# Fitting a helical minibinder to an RnfH family protein

The site on this RnfH family protein from Undibacterium poses a mixed chemical problem. Hydrophobic side chains lie among charged and polar ones, spread over strands and loops, so a binder has to cover the greasy patches without leaving polar groups stripped of water and unpartnered. The effects on binding described here, like the structures, are inferred by computation rather than observed.

Target sequence: MDSENKIAIKICYSNKLDITLLDISVSTKTTLLGAIEQCNICDLHKEINLDTFKFGVFGKLKLKDYILQSGDRVEIYRPLVANPMDARRRRAKKHTQQLLASS

Starting binder, 67 residues in two helices: HHHTQQQEEERREQMAELWLLFPLFALFVRKFKRAKKAGDKKRARRLRREVKVTFQKIMDVLAEMAQ

This is the structural model for those sequences.
Amino acid sequence: MDSENKIAIKICYSNKLDITLLDISVSTKTTLLGAIEQCNICDLHKEINLDTFKFGVFGKLKLKDYILQSGDRVEIYRPLVANPMDARRRRAKKHTQQLLASS
Amino acid sequence: HHHTQQQEEERREQMAELWLLFPLFALFVRKFKRAKKAGDKKRARRLRREVKVTFQKIMDVLAEMAQ
């Protein structure tokens, strides 16, 4: 049955526009990854990459295999810049386009 | 002054944390105001604590970045 030995936890994620905060109930011994998979937060935010994003509980980094405790708030951290070199190339490309447009 | 790759990554992680913490703080303030308006004193008290804790966490991250 769905209420045996359950703990209450929260999962949150923010992108540019929104914060999503879900209240879910999971069994004891549920991992951080397991809780994320039991809810729809990845369906709501398809940019979430479970292999590359970092996770935390109350601001402390945790690995995907961390066993959740009652009252934990899982935080999914969006990387703001995936690669500094990629961001630098994008700005240089935009700058060049502006120069050509103004000539 | 010399910046390392590790220092740049730490700054990005701090920014990513703030990216979550600011809207989370705003959400808790809204929920707190709704709980107060509804007269739900236990929920309002719990949400006030979340507001305070989230605010303090934001301040801690900003202090770390200023060092």

Each mutant is made from the working design, the best so far, and compared with it. Mutations are carried forward only where stated.

## Leu20 to Val

Binder Leu20, in the first helix, rests against target Cys12, Glu75 and Tyr77. In the Val20 mutant, predicted recognition of the target is poorer. No reliable complex emerges, perhaps because the shorter, β-branched valine cannot reach the strand surface.

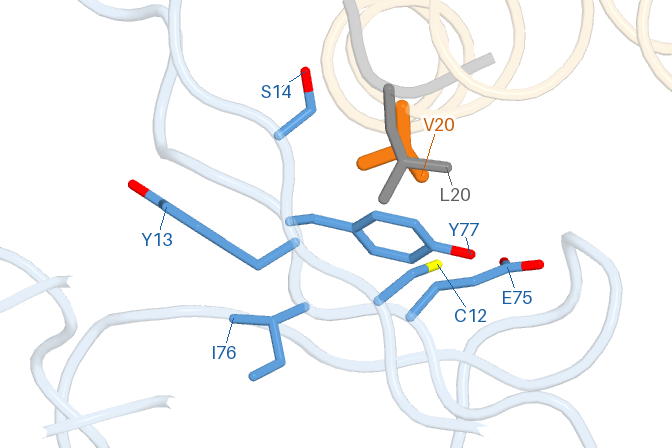
Leu20 to Val, with the old side chain gray, the new one orange, and target residues including Cys12, Glu75 and Tyr77 blue. Here and below, any dashes link polar atoms that lie close in one sampled model; only those that persist from model to model count as bonds in the text.

## Arg12 to Val and Leu24 to Val

Binder Arg12 only grazes target Val81, while Leu24 lies against target Ile19 and Arg73. With both changed to valine, computed binding is weaker than the working design's. The binder's placement becomes uncertain. Lost packing at position 24 seems the likelier cause, though neither mutation is isolated.

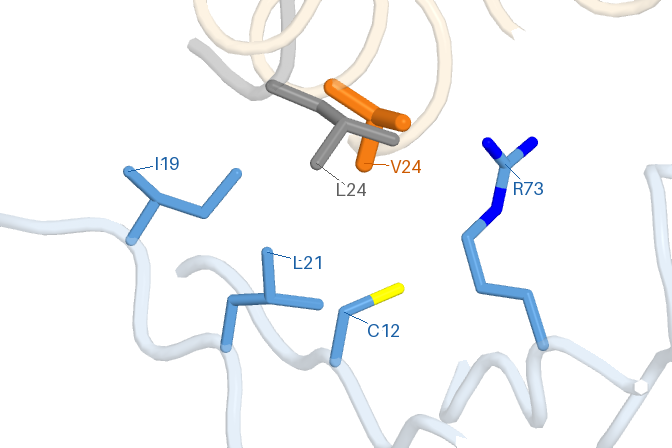
Leu24 to Val, with target Cys12, Ile19, Leu21 and Arg73.

## Glu9 to Asp and Trp19 to Lys

Binder Glu9 forms a salt bridge with target Lys54. Trp19 lies along target Ser14, Asn15 and Lys16, hydrogen bonding to the Ser14 backbone. For the binder carrying both mutations, modelled association is about on par with the working design.

Asp9 has no lasting partner, Lys19 meets target Leu80, and binder Glu13 gains target Leu61. Binder Leu20 and Pro23 both reach target Ser14. Either the old contacts matter little or the new ones compensate.

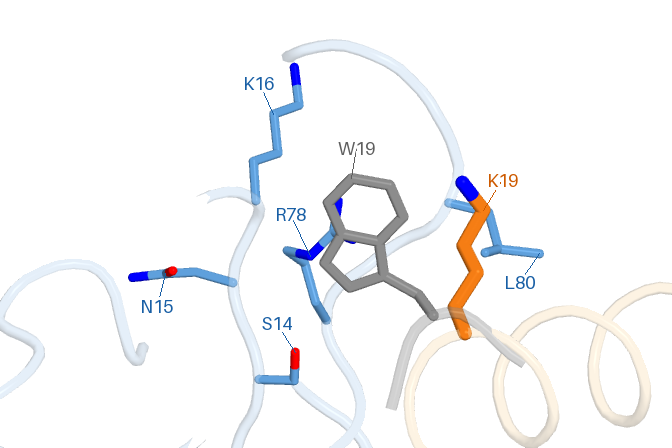
Trp19 to Lys, with target Ser14, Asn15, Lys16, Arg78 and Leu80.

## Ala66 to Gln

Binder Ala66, at the end of the second helix, makes no persistent contact with the target. The Gln66 mutant is expected to bind about as well as the working design. Glutamine finds no partner either, which probably explains the indifference.

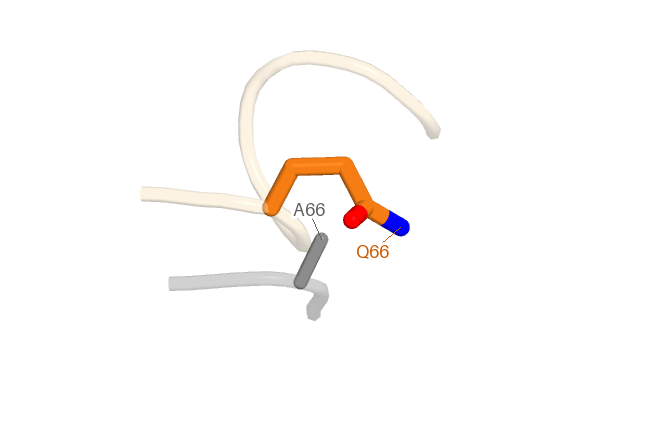
Ala66 to Gln, with no target residue near enough to draw.

## Leu24 to Gln

Binder Leu24, the neighbor of target Ile19 and Arg73, now changes alone. With glutamine here, predicted recognition is poorer. The complex is ill defined, but a polar amide is plausibly a costly thing to bury beside isoleucine.

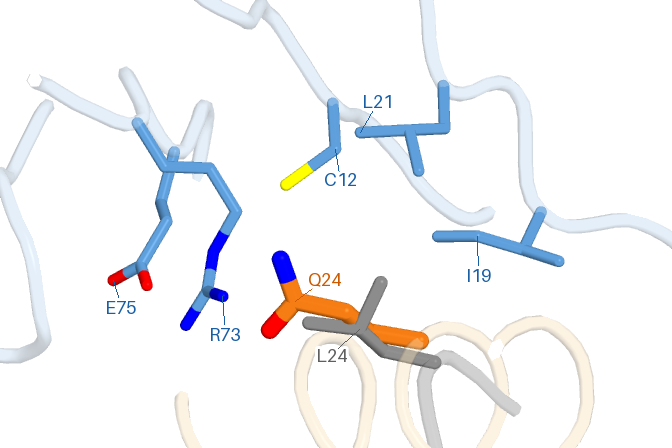
Leu24 to Gln, laid onto the working design's pose near target Ile19, Leu21 and Arg73.

## Glu17 to Phe and Leu20 to His

Binder Glu17 brushes target Gly59 and Tyr77, and Leu20 covers target Cys12, Glu75 and Tyr77. This double mutant's computed binding is weaker than the working design's. It adopts no dependable position. Histidine may fit the leucine site poorly, but Phe17 could also contribute.

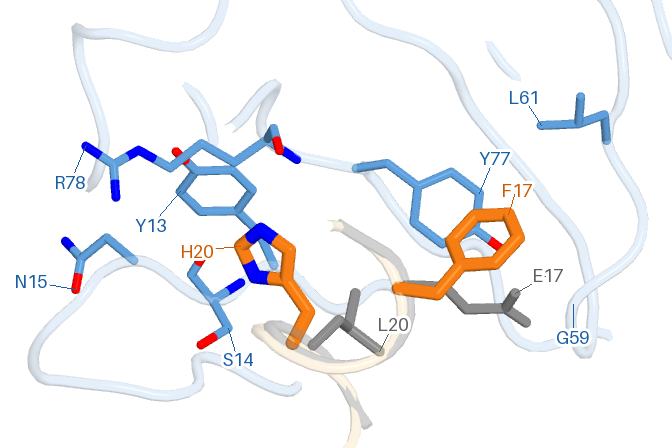
Leu20 to His and Glu17 to Phe, laid onto the working design's pose near target Ser14, Gly59, Leu61 and Tyr77.

## Glu17 to Ser and Pro23 to Gln

Here the lightly engaged Glu17 changes together with binder Pro23, which sits against target Ile19. Predicted association is roughly level with that of the working design.

Ser17 contacts target Tyr77, and Gln23 target Ser14. Binder Glu13, Leu20 and Lys57 pick up target Leu61, Ser14 and Phe58, respectively, while Trp19 leaves target Lys16. The contacts seem to rearrange without net benefit.

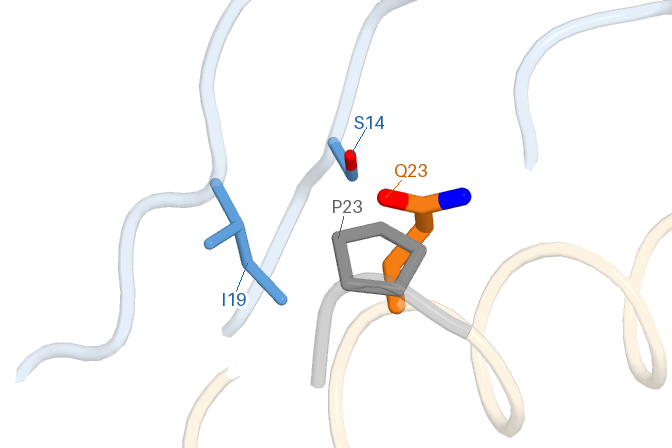
Pro23 to Gln, with target Ser14 and Ile19.

## Glu17 to Ile and Leu20 to Tyr

Both binder residues adjoin target Tyr77, Glu17 loosely and Leu20 closely. The mutant is predicted to bind less tightly than the working design. Its contacts cannot be assigned reliably. Tyrosine may crowd position 20, though its effect cannot be separated from that of Ile17.

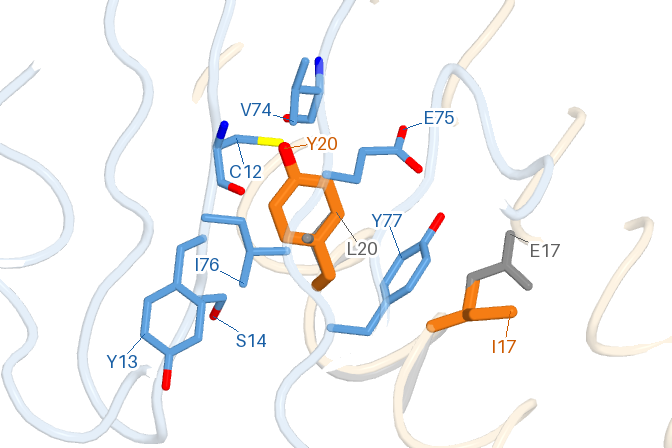
Leu20 to Tyr and Glu17 to Ile, laid onto the working design's pose near target Cys12, Glu75 and Tyr77.

## Leu20 to Phe

This mutation puts an aromatic ring where binder Leu20 meets target Cys12, Glu75 and Tyr77. In the Phe20 mutant, modelled recognition is poorer. No clear binding mode remains. Since phenylalanine is also hydrophobic, shape appears to matter here.

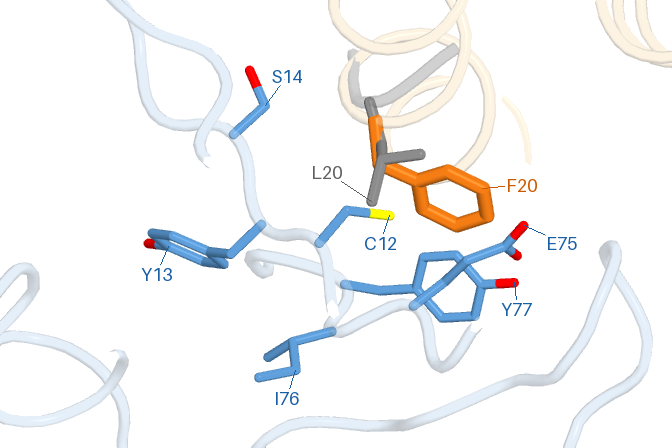
Leu20 to Phe, laid onto the working design's pose near target Cys12, Glu75 and Tyr77.

## Glu17 to Asp

Binder Glu17, just within reach of target Gly59 and Tyr77, loses a methylene and keeps its charge. Computed binding is weaker than the working design's. The placement is uncertain, and such light contacts do not explain the loss. Aspartate's low helix propensity is one possibility.

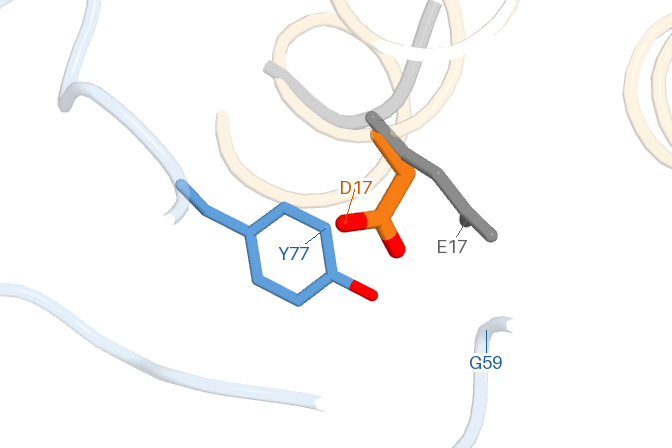
Glu17 to Asp, laid onto the working design's pose near target Gly59 and Tyr77.

## Glu50 to Gln

Binder Glu50, in the second helix, forms a salt bridge with target Arg73. For the binder carrying Gln50, predicted association is disfavored relative to the working design. The complex is no longer well defined. Glutamine keeps the size but drops the charge, suggesting that the ion pair helps in this design.

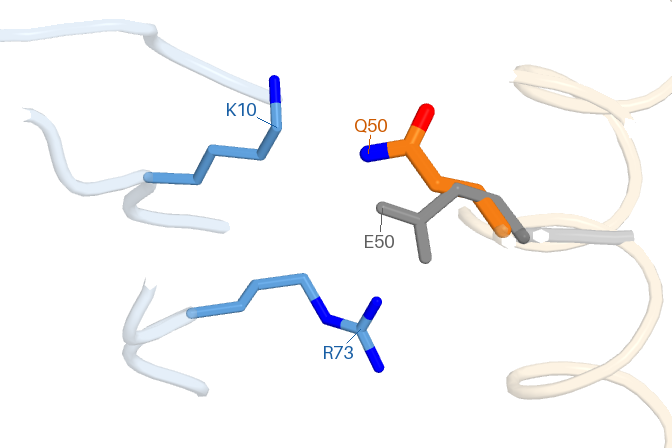
Glu50 to Gln, laid onto the working design's pose near target Lys10 and Arg73.

## Leu20 to Trp

The largest side chain replaces binder Leu20 over target Cys12, Glu75 and Tyr77. The Trp20 mutant is expected to bind less tightly than the working design. It too lacks a trustworthy placement. With smaller and larger replacements both losing ground, the site seems matched to leucine's length and branching.

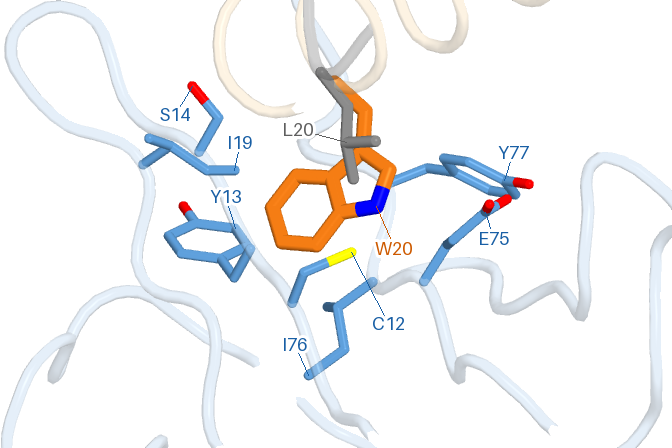
Leu20 to Trp, laid onto the working design's pose near target Cys12, Ile19, Glu75 and Tyr77.

## Ala16 to Leu and Phe28 to Tyr

Binder Ala16 skims target Tyr77, Arg78 and Leu80, while Phe28 leans on target Leu21. In this mutant, predicted recognition is poorer. The geometry is unresolved, and either extra bulk at position 16 or the new hydroxyl at 28 could be responsible.

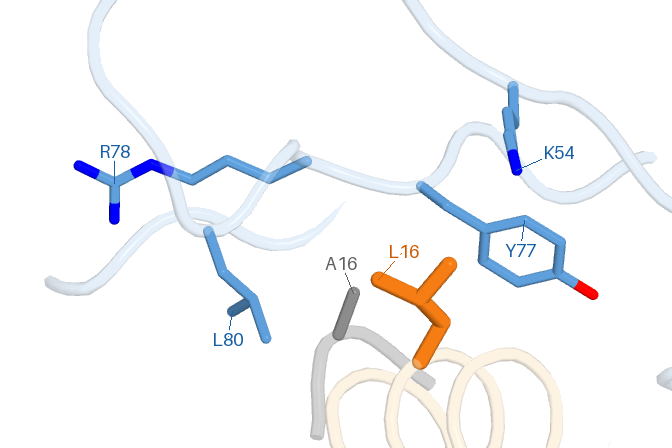
Ala16 to Leu, with target Lys54, Tyr77, Arg78 and Leu80.

## Arg12 to Asp and Leu24 to Phe

Binder Arg12, at the edge of target Val81, reverses charge, and Leu24, against target Ile19 and Arg73, becomes aromatic. Modelled binding is weaker than the working design's. No convincing complex results. The ring may be too bulky, but the charge reversal cannot be excluded.

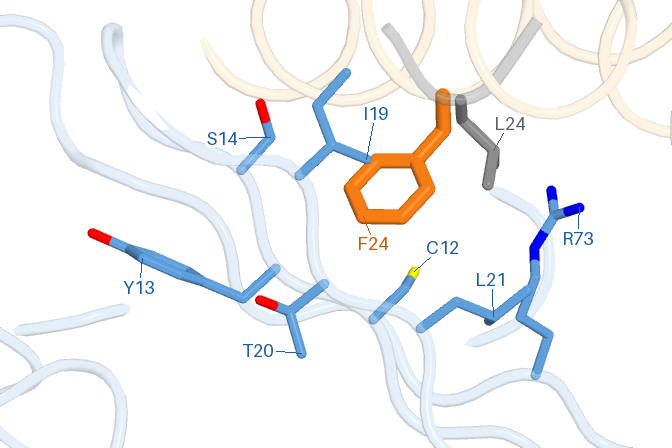
Leu24 to Phe, with target residues including Cys12, Ile19, Leu21 and Arg73.

## Glu17 to Arg

Binder Glu17, with its glancing contacts to target Gly59 and Tyr77, becomes longer and positive. For the binder carrying Arg17, predicted association is strongly favored, and this mutant becomes the working design.

Arginine hydrogen bonds to the target's Gly59 backbone and lies against its Leu61 and Tyr77. Unlike glutamate, it can donate to a backbone carbonyl, and it reaches much farther than serine, which probably accounts for the gain. Binder Glu13 and Leu20 add contacts with target Leu61 and Ser14, respectively, although binder Arg12 comes near the like charge of target Arg90.

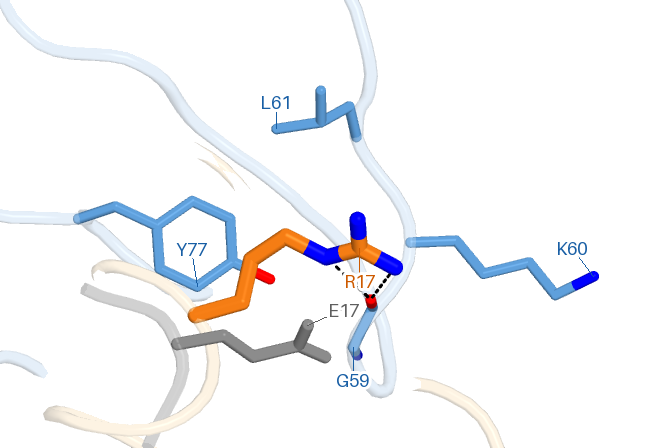
Glu17 to Arg, with target Gly59, Lys60, Leu61 and Tyr77.

## Leu27 to Ile

Binder Leu27 spans target Ile19 and Leu21. The Ile27 mutant is predicted to bind far less tightly than the working design.

Isoleucine keeps target Ile19 but loses Leu21, presumably because its branch sits closer to the backbone. Binder Ala16 gains target Leu80, and Glu50 recovers the salt bridge to target Arg73 that the working design no longer holds steadily, but these evidently do not compensate.

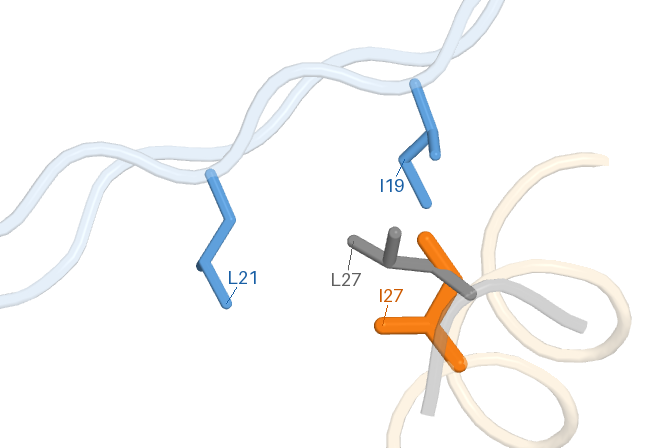
Leu27 to Ile, with target Ile19 and Leu21.

## Trp19 to Ala

In the Arg17 background, binder Trp19 rests on target Leu80. In the Ala19 mutant, predicted recognition is far better, and the mutation is carried forward.

Alanine only brushes target Ser14, Arg78 and Leu80, and the close approach of binder Arg12 to target Arg90 disappears. Removing the indole may let the helix settle with less repulsion, though the contacts alone hardly explain so large a gain.

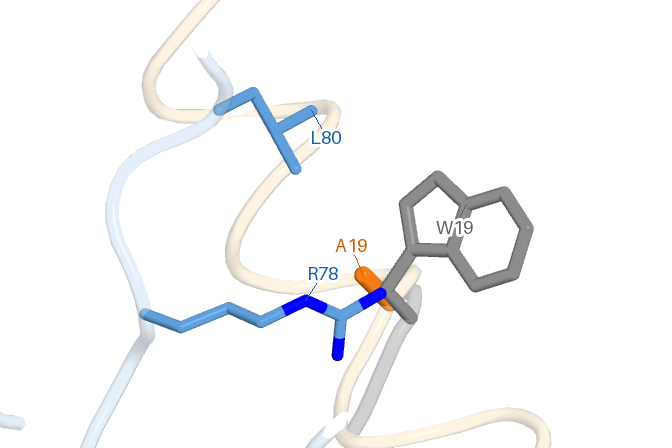
Trp19 to Ala, with target Arg78 and Leu80.

## Phe28 to Leu and Lys57 to Asn

Binder Phe28 contacts target Leu21, and Lys57, in the second helix, lies against target Phe58. This mutant's computed binding is stronger than the working design's, and both mutations are kept.

Leu28 only grazes target Leu21 and Arg73. Asn57 stays against target Phe58 and hydrogen bonds to its backbone and to target Arg73, while binder Val53 also reaches Phe58. An amide that both donates and accepts plausibly suits this spot, but the gain belongs to the pair.

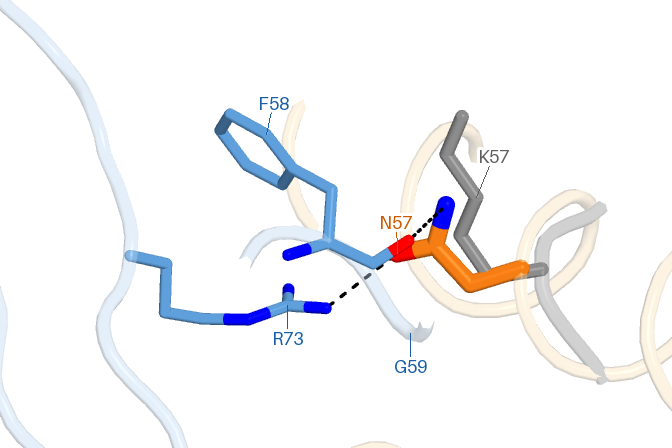
Lys57 to Asn, with target Phe58, Gly59 and Arg73.

## Arg17, Ala19, Leu28 and Asn57 together

The best design overall carries Glu17 to Arg, Trp19 to Ala, Phe28 to Leu and Lys57 to Asn. It is predicted to bind far better than the start, with a confidently modelled interface.

Final sequence: HHHTQQQEEERREQMARLALLFPLFALLVRKFKRAKKAGDKKRARRLRREVKVTFQNIMDVLAEMAQ

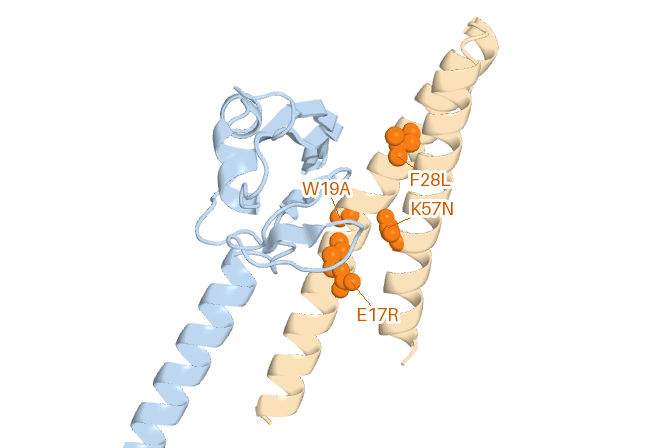
The final complex, with the target pale blue, the binder pale orange and the side chains that differ from the start as orange spheres.

## What this target wants

The predictions favor a ridge of leucines on the binder's first helix: Leu20 over target Cys12 to Ser14, Glu75 and Tyr77, Leu24 against target Leu21 and Arg73, and Leu27 across target Ile19 and Leu21. Around it, they favor arginine at 17, reaching the target's Gly59 backbone, and alanine over tryptophan at 19. Asn57, favored jointly with Leu28, engages target Phe58 alongside binder Val53, and target Arg73 alongside binder Thr54.

The predictions argue against valine or aromatic rings at binder position 20, glutamine at 24, isoleucine at 27 and aspartate at 17, and, at least in the starting design, against neutralizing Glu50. Along the ridge, hydrophobicity alone appears insufficient, since every mutant that replaces one of these leucines is predicted to bind more weakly.